# A nanobody against RuvC, mutation by mutation

The starting design is a nanobody (VHH) that sits on a mostly helical surface of RuvC, a crossover junction endodeoxyribonuclease from Actinomycetota. All structures and binding outcomes here come from a structure prediction model, and none has been measured in an experiment.

Target sequence: MFVLGVDPGLTRCGYCVLRVSRHKTEAVALGVLRTDPASAIPVRLAELWADIRQLLNEFSPQAVAIERVLFQTNVRTAMSVAQASGIVMAEAASRGIDVVEYSPNQVKDAVAGYGGADKEQVQQMVQVLLKLDEPPRPADAADAAAIALTHVAFTAGLQFASVRGTST

Starting nanobody: DVQLVESGGGLVQAGGSLRLSCAASGFIPNIPWTYWGRQAPGKGREWVSGIHVVFDTPAYASSVKGRFTISRDNAKNTLYLQMNNLKPEDTALYYCARLAVEGDGLVRYWGQGTQVTVSS

A model of the two together, with the target as the first chain:
């Protein structure tokens, strides 16, 4: 089955597609969806939307994991990130795909084992967990991989419960 | 109820070794992490080493890499920490923990800890 992780952003939107099976998880796609920062916002949103539709068409994931947008001192950045996030969530939901949001602390906990991990520590754990020769690049794609791995960690018990037998 | 019980702490000279154990009882259906932390007097808790249960992958804090080895025995529901080349700065209360998925959230279960004291 496939899980799509998304690190939302209007200029740079990180994505990672994980193939999840009973005994392994592997990254089958990693990248960044880009829009032209010189273009007007509605045009950039349309470009992002077209790219998301293409990803969902290609992989048909069972779930989309996306990092929750936090409102902080970067109001303009937070607003454009929220717009990008909304496009991803709406398109996935329109196809009946499960959409799950994870907080940054949940991602750090699930990937690195503690919520105080810095970004470099999380990216190093993505490399270790996916058995890669070096941390994935660019950093936006590594962040999307961390979000996808978070979903795998949260759902592993549900995915493999039948393999361990009954829970009577 | 879930219980975590650590053992194997003690007093050891610098350069020495100890092996910690954490026996778990009770059922937790989904545990992405099982790990060791430590707390030195007057300091906050520090993550030391863990196993990502989903990927069966050990990880280490930079301060202990190459000196500590984490392992587990699933049949005994026990987590181990082999600590070699101990230094005075490793002196702390060592506790095991499990990070579990319960409902739509994460819950941490902690042991009470075992004291490790490294004399110079």
């Amino acid at each position: 089955m496939f899980v799509l992780g998304v690190d939302p952003g209007l200029t740079r939107c990180g994505y990672c597609v994980l193939r999840v099976s009973r005994h392994k998880t592997e990254a089958v796609a990693l990248g960044v969806l880009r829009t032209d920062p010189a273009s007007a916002i509605p045009v950039r949103l349309a470009e992002l939307w077209a790219d998301i539709r293409q990803l969902l068409n290609e992989f048909s994931p069972q779930a989309v994991a996306i990092e929750r947008v936090l409102f902080q001192t970067n109001v303009r950045t937070a607003m454009s990130v929220a717009q990008a996030s909304g496009i991803v969530m709406a398109e996935a939901a329109s196809r009946g795909i499960d959409v799950v949001e994870y907080s940054p602390n949940q991602v750090k906990d699930a990937v690195a084992g503690y919520g105080g991990a810095d970004k470099e520590q999380v990216q190093q754990m993505v490399q270790v967990l996916l058995k890669l020769d070096e941390p994935p690049r660019p950093a936006d794609a590594a962040d999307a991989a961390a979000i996808a791995l978070t979903h795998v960690a949260f759902t592993a018990g549900l995915q493999f419960a039948s393999v361990r037998g009954t829970s009577t | 109820d879930v219980q975590l019980v650590e053992s194997g702490g003690g007093l050891v000279q610098a350069g020495g070794s100890l092996r910690l154990s954490c026996a778990a009882s009770g059922f937790i259906p989904n545990i992405p992490w099982t790990y060791w932390g430590r707390q030195a007097p007057g300091k906050g808790r520090e993550w030391v080493s863990g196993i990502h249960v989903v990927f069966d992958t050990p990880a280490y804090a930079s301060s202990v890499k190459g000196r500590f080895t984490i392992s587990r025995d699933n049949a005994k529901n026990t987590l181990y920490l082999q600590m070699n080349n101990l230094k005075p700065e490793d002196t702390a209360l060592y506790y095991c923990a499990r990070l579990a998925v319960e409902g739509d959230g994460l819950v941490r279960y902690w042991g009470q800890g075992t004291q490790v004291t490294v004399s110079s």

Numbering runs sequentially along each chain, without an antibody scheme. In the nanobody's CDR1, W33 lies across target A110 to G113 and M125, while N30 reaches target F154 and G157. In CDR2, H52 hydrogen bonds to the backbone of target A110, and F55 rests among target T25, L129, L149 and V152. CDR3 puts L99, L106 and R108 around target D109, with V101 and L106 against target F154. Framework residue W47 meets target Y114.

Each design mutates the reference, meaning the best nanobody so far.

## The three loops and their contacts

Design 1, N30Q/L106Q, is predicted to be harmful. In the reference, N30 hydrogen bonds to the backbone of target F154, and L106 lies against that residue and target D109. Glutamine lengthens the first side chain and makes the second polar, either of which could spoil the fit. The model cannot place this mutant reliably, so its contacts are unknown.

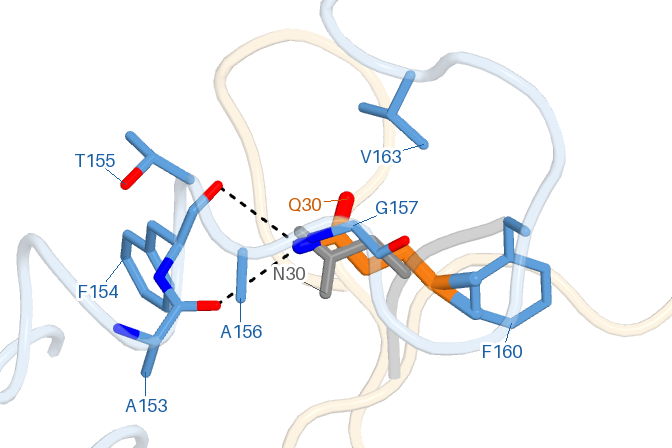
N30Q near target F154 and G157, with the old side chain in gray, the new one in orange and target residues in blue. These views use one predicted model apiece and draw its polar contacts as dashes; the text follows the consensus of the predictions, so the two can differ.

Design 2, F55R/L106Y, scores far below the reference. Arginine brings a charge to the largely hydrophobic patch that F55 occupies, and tyrosine needs more room than leucine beside target F154. Both are plausible costs, but there is no dependable mutant structure to check them against.

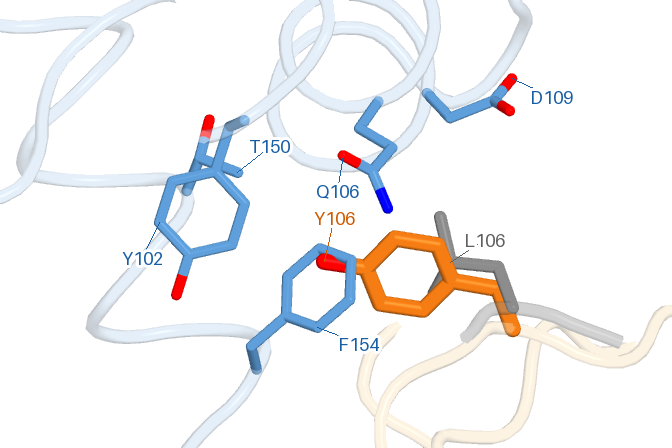
L106Y laid onto the reference pose, near target Q106, D109 and F154.

Design 3 makes V101A/E102R in CDR3 and is predicted to be very damaging. Alanine trims a side chain that touches target F154, while arginine reverses the charge at a position with no stable target contact. The binding mode becomes uncertain, and neither mutation can be singled out.

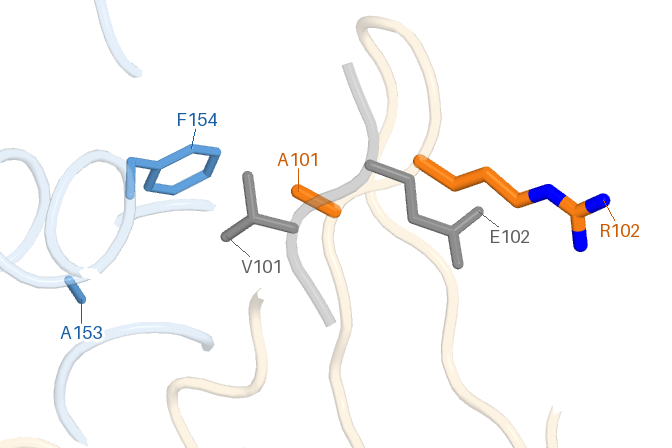
V101A/E102R overlaid on the reference pose, with target A153 and F154.

With H52Y/F55Y in CDR2, design 4 scores below the reference. Tyrosine probably cannot reproduce the hydrogen bond from H52 to the backbone of target A110, and at binder position 55 it adds a hydroxyl among nonpolar neighbors. This reasoning rests on the old contacts, since the new pose is unreliable.

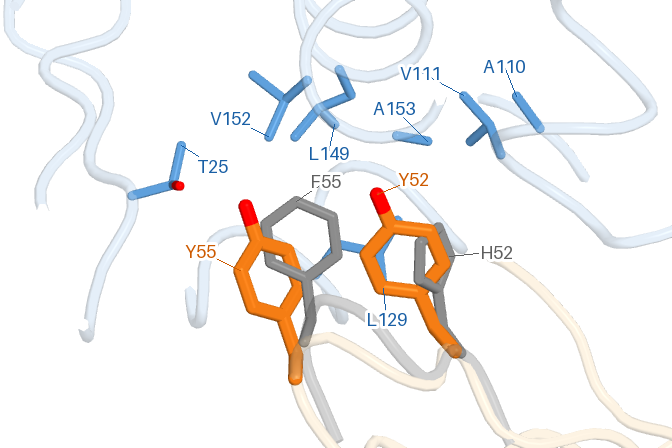
H52Y/F55Y laid onto the reference pose, among target A110, L129, L149 and V152.

V54L/R108H, design 5, is predicted to be damaging. R108 forms a salt bridge with target D109 and a hydrogen bond to the backbone of target G113, which a shorter, mostly neutral histidine would struggle to keep. Leucine might also crowd target A156, where V54 rests. The mutant's own placement is unresolved.

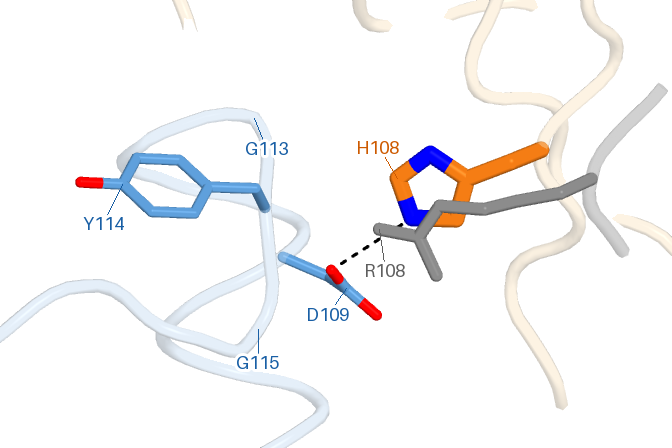
R108H beside target D109 and the target loop from G113 to G115.

Design 6, F55V/V101L, scores below the reference. Both positions stay hydrophobic, so size and shape are the likely issue: valine covers less of the patch around target L129 and L149, and leucine adds bulk at target F154. No trustworthy pose emerges, and the starting design remains the reference.

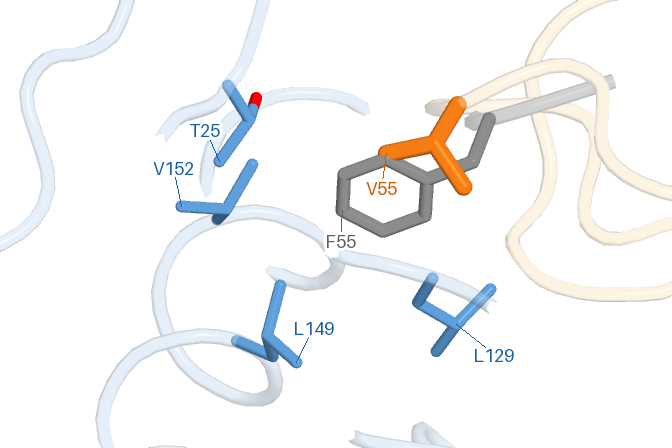
F55V with target T25, L129, L149 and V152.

## The edges near target V128, A153 and F154

Design 7, P58D/G105D, is predicted to be helpful and becomes the reference. Before and after, binder position 58 only grazes target V128, and position 105 only grazes target F154. The gains appear elsewhere in CDR2: V54 meets target V152, and T57 settles against target V128 and hydrogen bonds to target K131. An indirect effect on how the loops sit is possible, but the aspartates' own contacts do not explain the result.

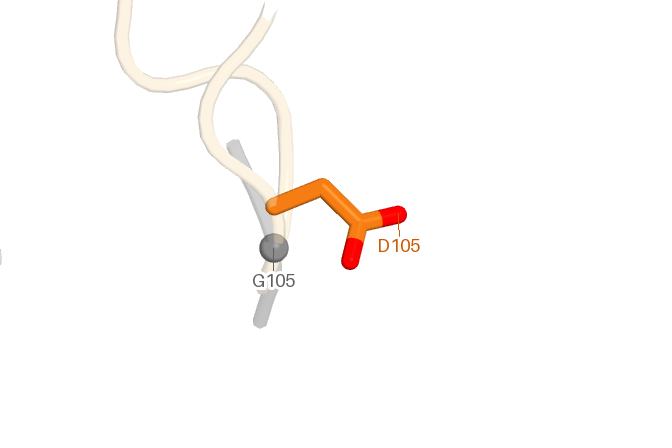
G105D in CDR3, with no target residue near enough to be drawn.

Design 8 adds P32I/V101P and scores far above the reference, so both mutations carry forward. In CDR1, P32 hardly reaches target A153, whereas isoleucine sits against it. A branched hydrocarbon suits the small nonpolar surface that alanine leaves open on a helix. Meanwhile, P101 loosens the contact with target F154, and L106 loses one with target A110. That makes I32 the likelier source of the gain, although it is not tested alone.

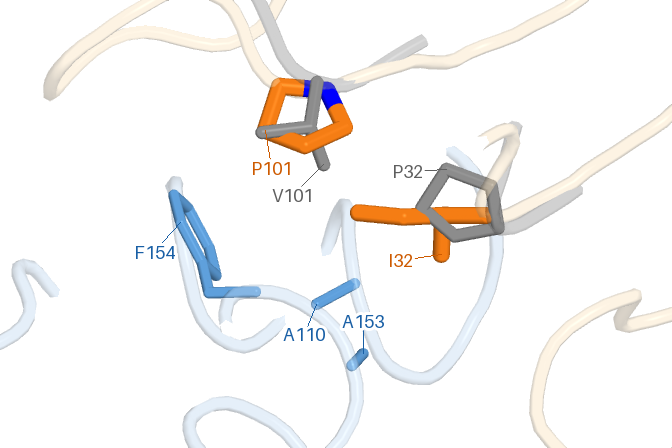
P32I/V101P near target A110, A153 and F154.

In design 9, P101V/E102D is predicted to be advantageous, giving a new reference. The restored valine again lies against target F154, and W47 picks up target M125. D102, like the glutamate before it, has no lasting target contact. The recovered hydrophobic contact is a reasonable explanation and suggests that the proline was a passenger in design 8, but D102 may contribute too.

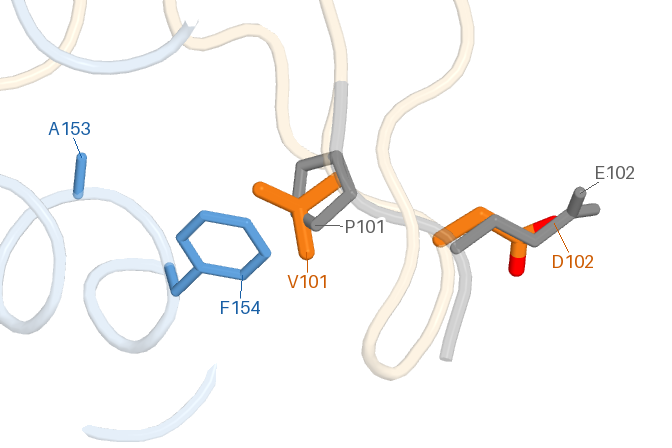
P101V/E102D with target A153 and F154.

Design 10, D58P/D105G, is predicted to be harmless, scoring about level with the reference. It undoes design 7, yet both positions remain marginal to the interface and only the contact of W47 with target M125 goes. A pair that helps in one background can evidently be dispensable in another. The reference keeps both aspartates.

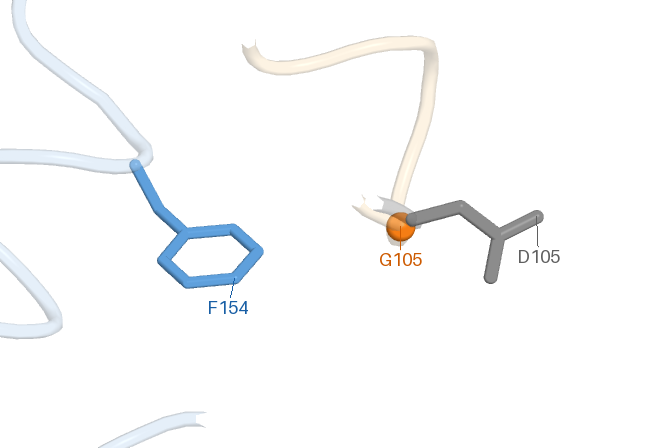
D105G near target F154.

I32L/V101A puts design 11 below the reference. L32 touches target A110 and A153 just as I32 now does, and A101 still reaches target F154, though W47 loses target M125. With the same partners at both mutated sites, the contacts explain little. The beta-branched isoleucine and valine may simply fit more snugly.

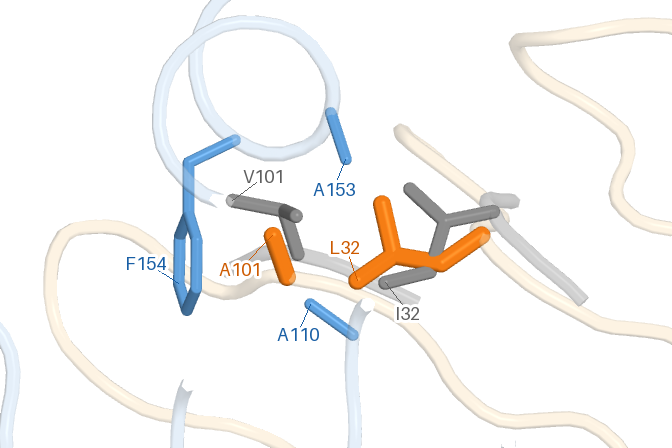
I32L/V101A beside target A110, A153 and F154.

## CDR2 and the surface around target L129

Design 12, T57V/V101F, is predicted to be very harmful. Valine has nearly the shape of threonine and keeps target V128 and L129 as neighbors, but without the hydroxyl, the hydrogen bond to target K131 goes. F101 still meets target F154, while I32 leaves target A110 and A153 for F154. The cost could come from the missing bond, from the larger ring disturbing CDR1, or from both.

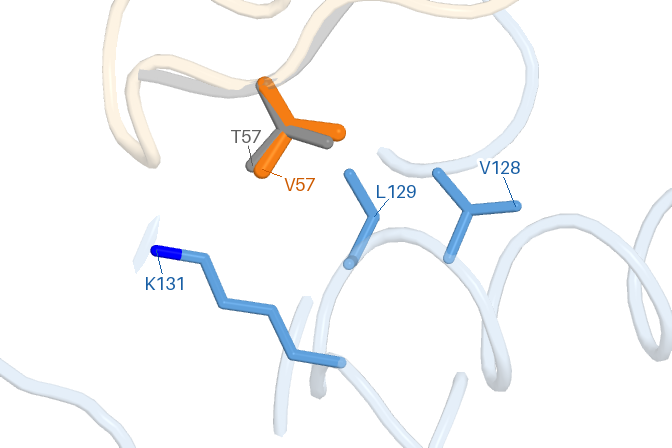
T57V with target V128, L129 and K131.

Design 13 carries F55T/G103W and scores below the reference. Threonine gives up the ring's contacts with target T25, L129, L149 and V152, making a backbone hydrogen bond to target K131 instead. H52 loses its bond to target A110, although W33 gains target L129. In CDR3, G103 only brushes target F154, and tryptophan finds no consistent partner. The new contacts seem a poor trade for the vacated hydrophobic patch.

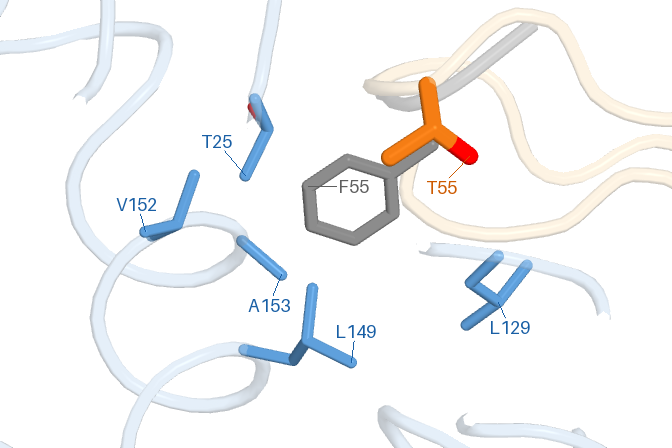
F55T among target T25, L129, L149 and V152.

## Around target D109 and the adjoining loop

For design 14, Y35H/D105W is predicted to be damaging. Binder position 35 skims target G113 with either side chain, and position 105 goes from a glancing contact with target F154 to no stable one. The contacts offer no clear cause. As in design 13, a tryptophan at the CDR3 margin finds nothing to hold.

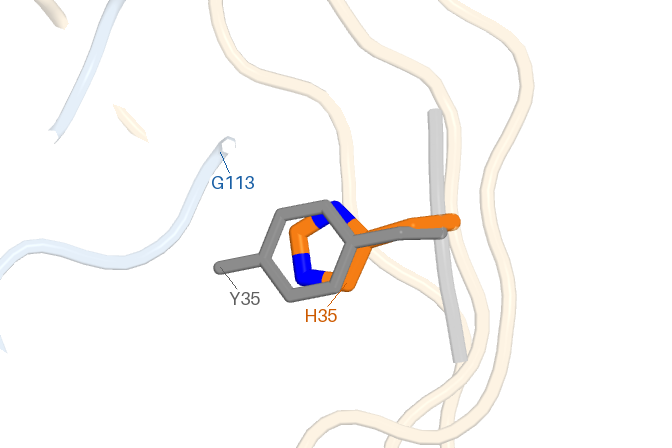
Y35H near target G113.

Design 15, D58Y/L99Y, scores far below the reference. Y58 stays at the fringe near target V128. Y99 looks attractive in isolation: it keeps leucine's contact with target D109, adds a hydrogen bond to it and reaches target G113. Those are the partners of binder R108, however, which loses both its salt bridge and its hydrogen bond. The tyrosine appears to displace a more valuable interaction.

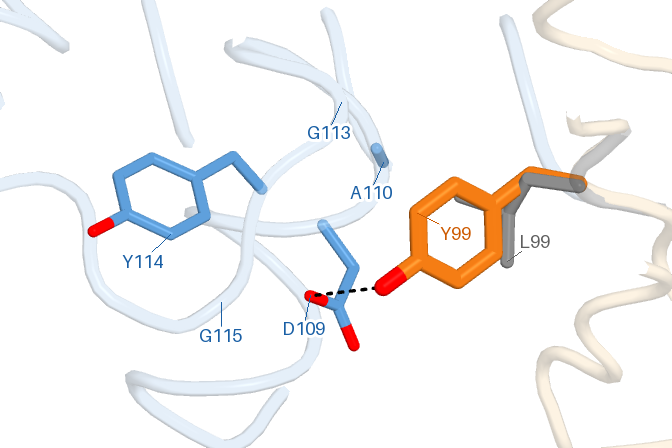
L99Y beside target D109, G113 and Y114.

I32F/Y35N, both in CDR1, make design 16, which is predicted to be highly damaging. F32 adds target D109 and F154 to isoleucine's partners, and N35 meets target Y114, but the nanobody shifts on the surface. Framework Y95 now hydrogen bonds to target Y114, and V101 moves to target Q106 and D109. L99 loses target D109, and both V101 and L106 lose target F154. The larger ring may be taking space that CDR3 needs, so fresh contacts need not mean a better fit.

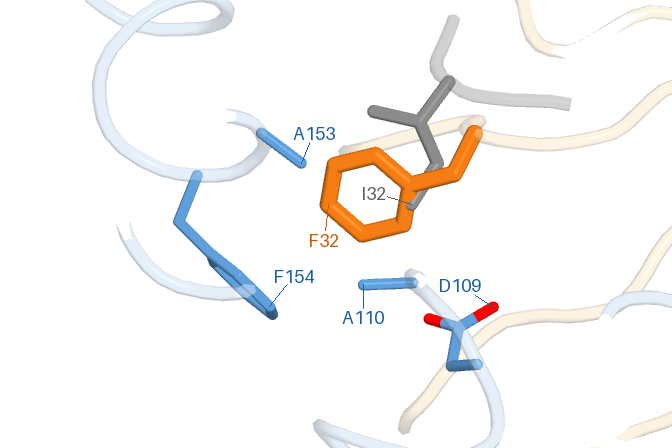
I32F with target D109, A110, A153 and F154.

Design 17, H52M/R108V, falls far below the reference. Methionine keeps the contact with target L129 but loses histidine's hydrogen bond to target A110. Valine, short and uncharged, retains neither of arginine's links to target D109 and G113. Elsewhere, I32, W47 and V54 lose target A110, M125 and A153, respectively. The polar contacts probably help hold the surrounding packing in place, though their separate shares are unknown.

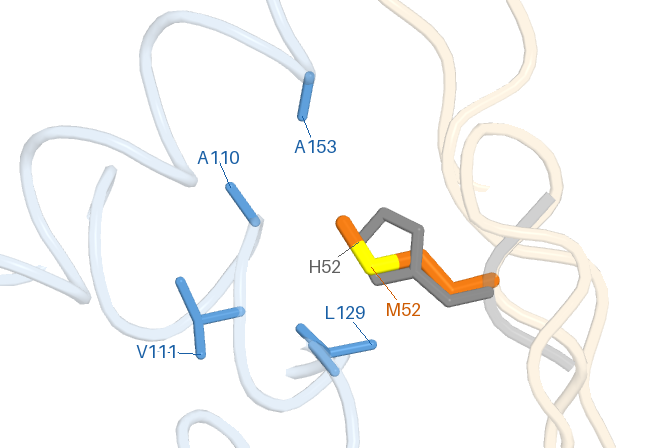
H52M near target A110, V111 and L129.

## What this surface asks of a binder

The best overall is design 9, which differs from the start by P32I/P58D/E102D/G105D. It scores far above the starting nanobody, and its interface is predicted with confidence.

Final nanobody: DVQLVESGGGLVQAGGSLRLSCAASGFIPNIIWTYWGRQAPGKGREWVSGIHVVFDTDAYASSVKGRFTISRDNAKNTLYLQMNNLKPEDTALYYCARLAVDGDDLVRYWGQGTQVTVSS

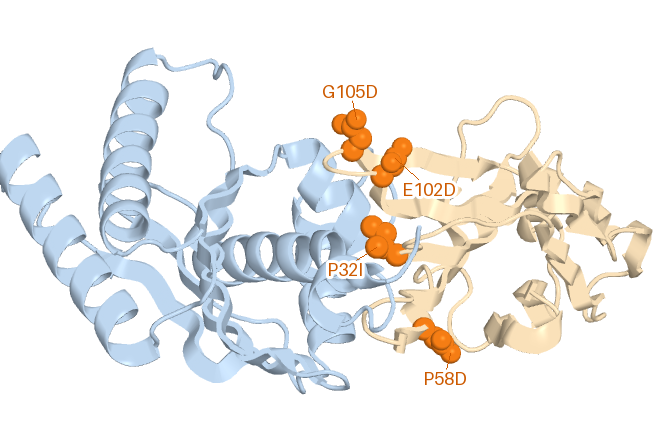
The final complex, with the target in pale blue, the binder in pale orange and side chains that differ from the start as orange spheres.

The predictions favor hydrophobic side chains sized to each part of the helical surface: isoleucine at binder position 32 against target A110 and A153, phenylalanine at 55 among target T25, L129, L149 and V152, and V101 and L106 against target F154. Binder W33 and W47 cover target M125 and the stretch from V111 to Y114, although neither is ever mutated.

They also favor keeping the polar anchors: H52 to the backbone of target A110, T57 to target K131, and R108 to target D109 and G113, with leucine at binder position 99 leaving the arginine room. The case for the aspartates is weaker, since binder D58 and D105 can revert together with little change and D102 has no stable partner.

Because the mutations come in pairs, advice about single positions is an inference. With that limit, the predictions argue against a small or polar residue at binder position 55, aromatic bulk at 32, 99 or 101, tryptophan on the CDR3 margin, and new contacts that cost an existing anchor.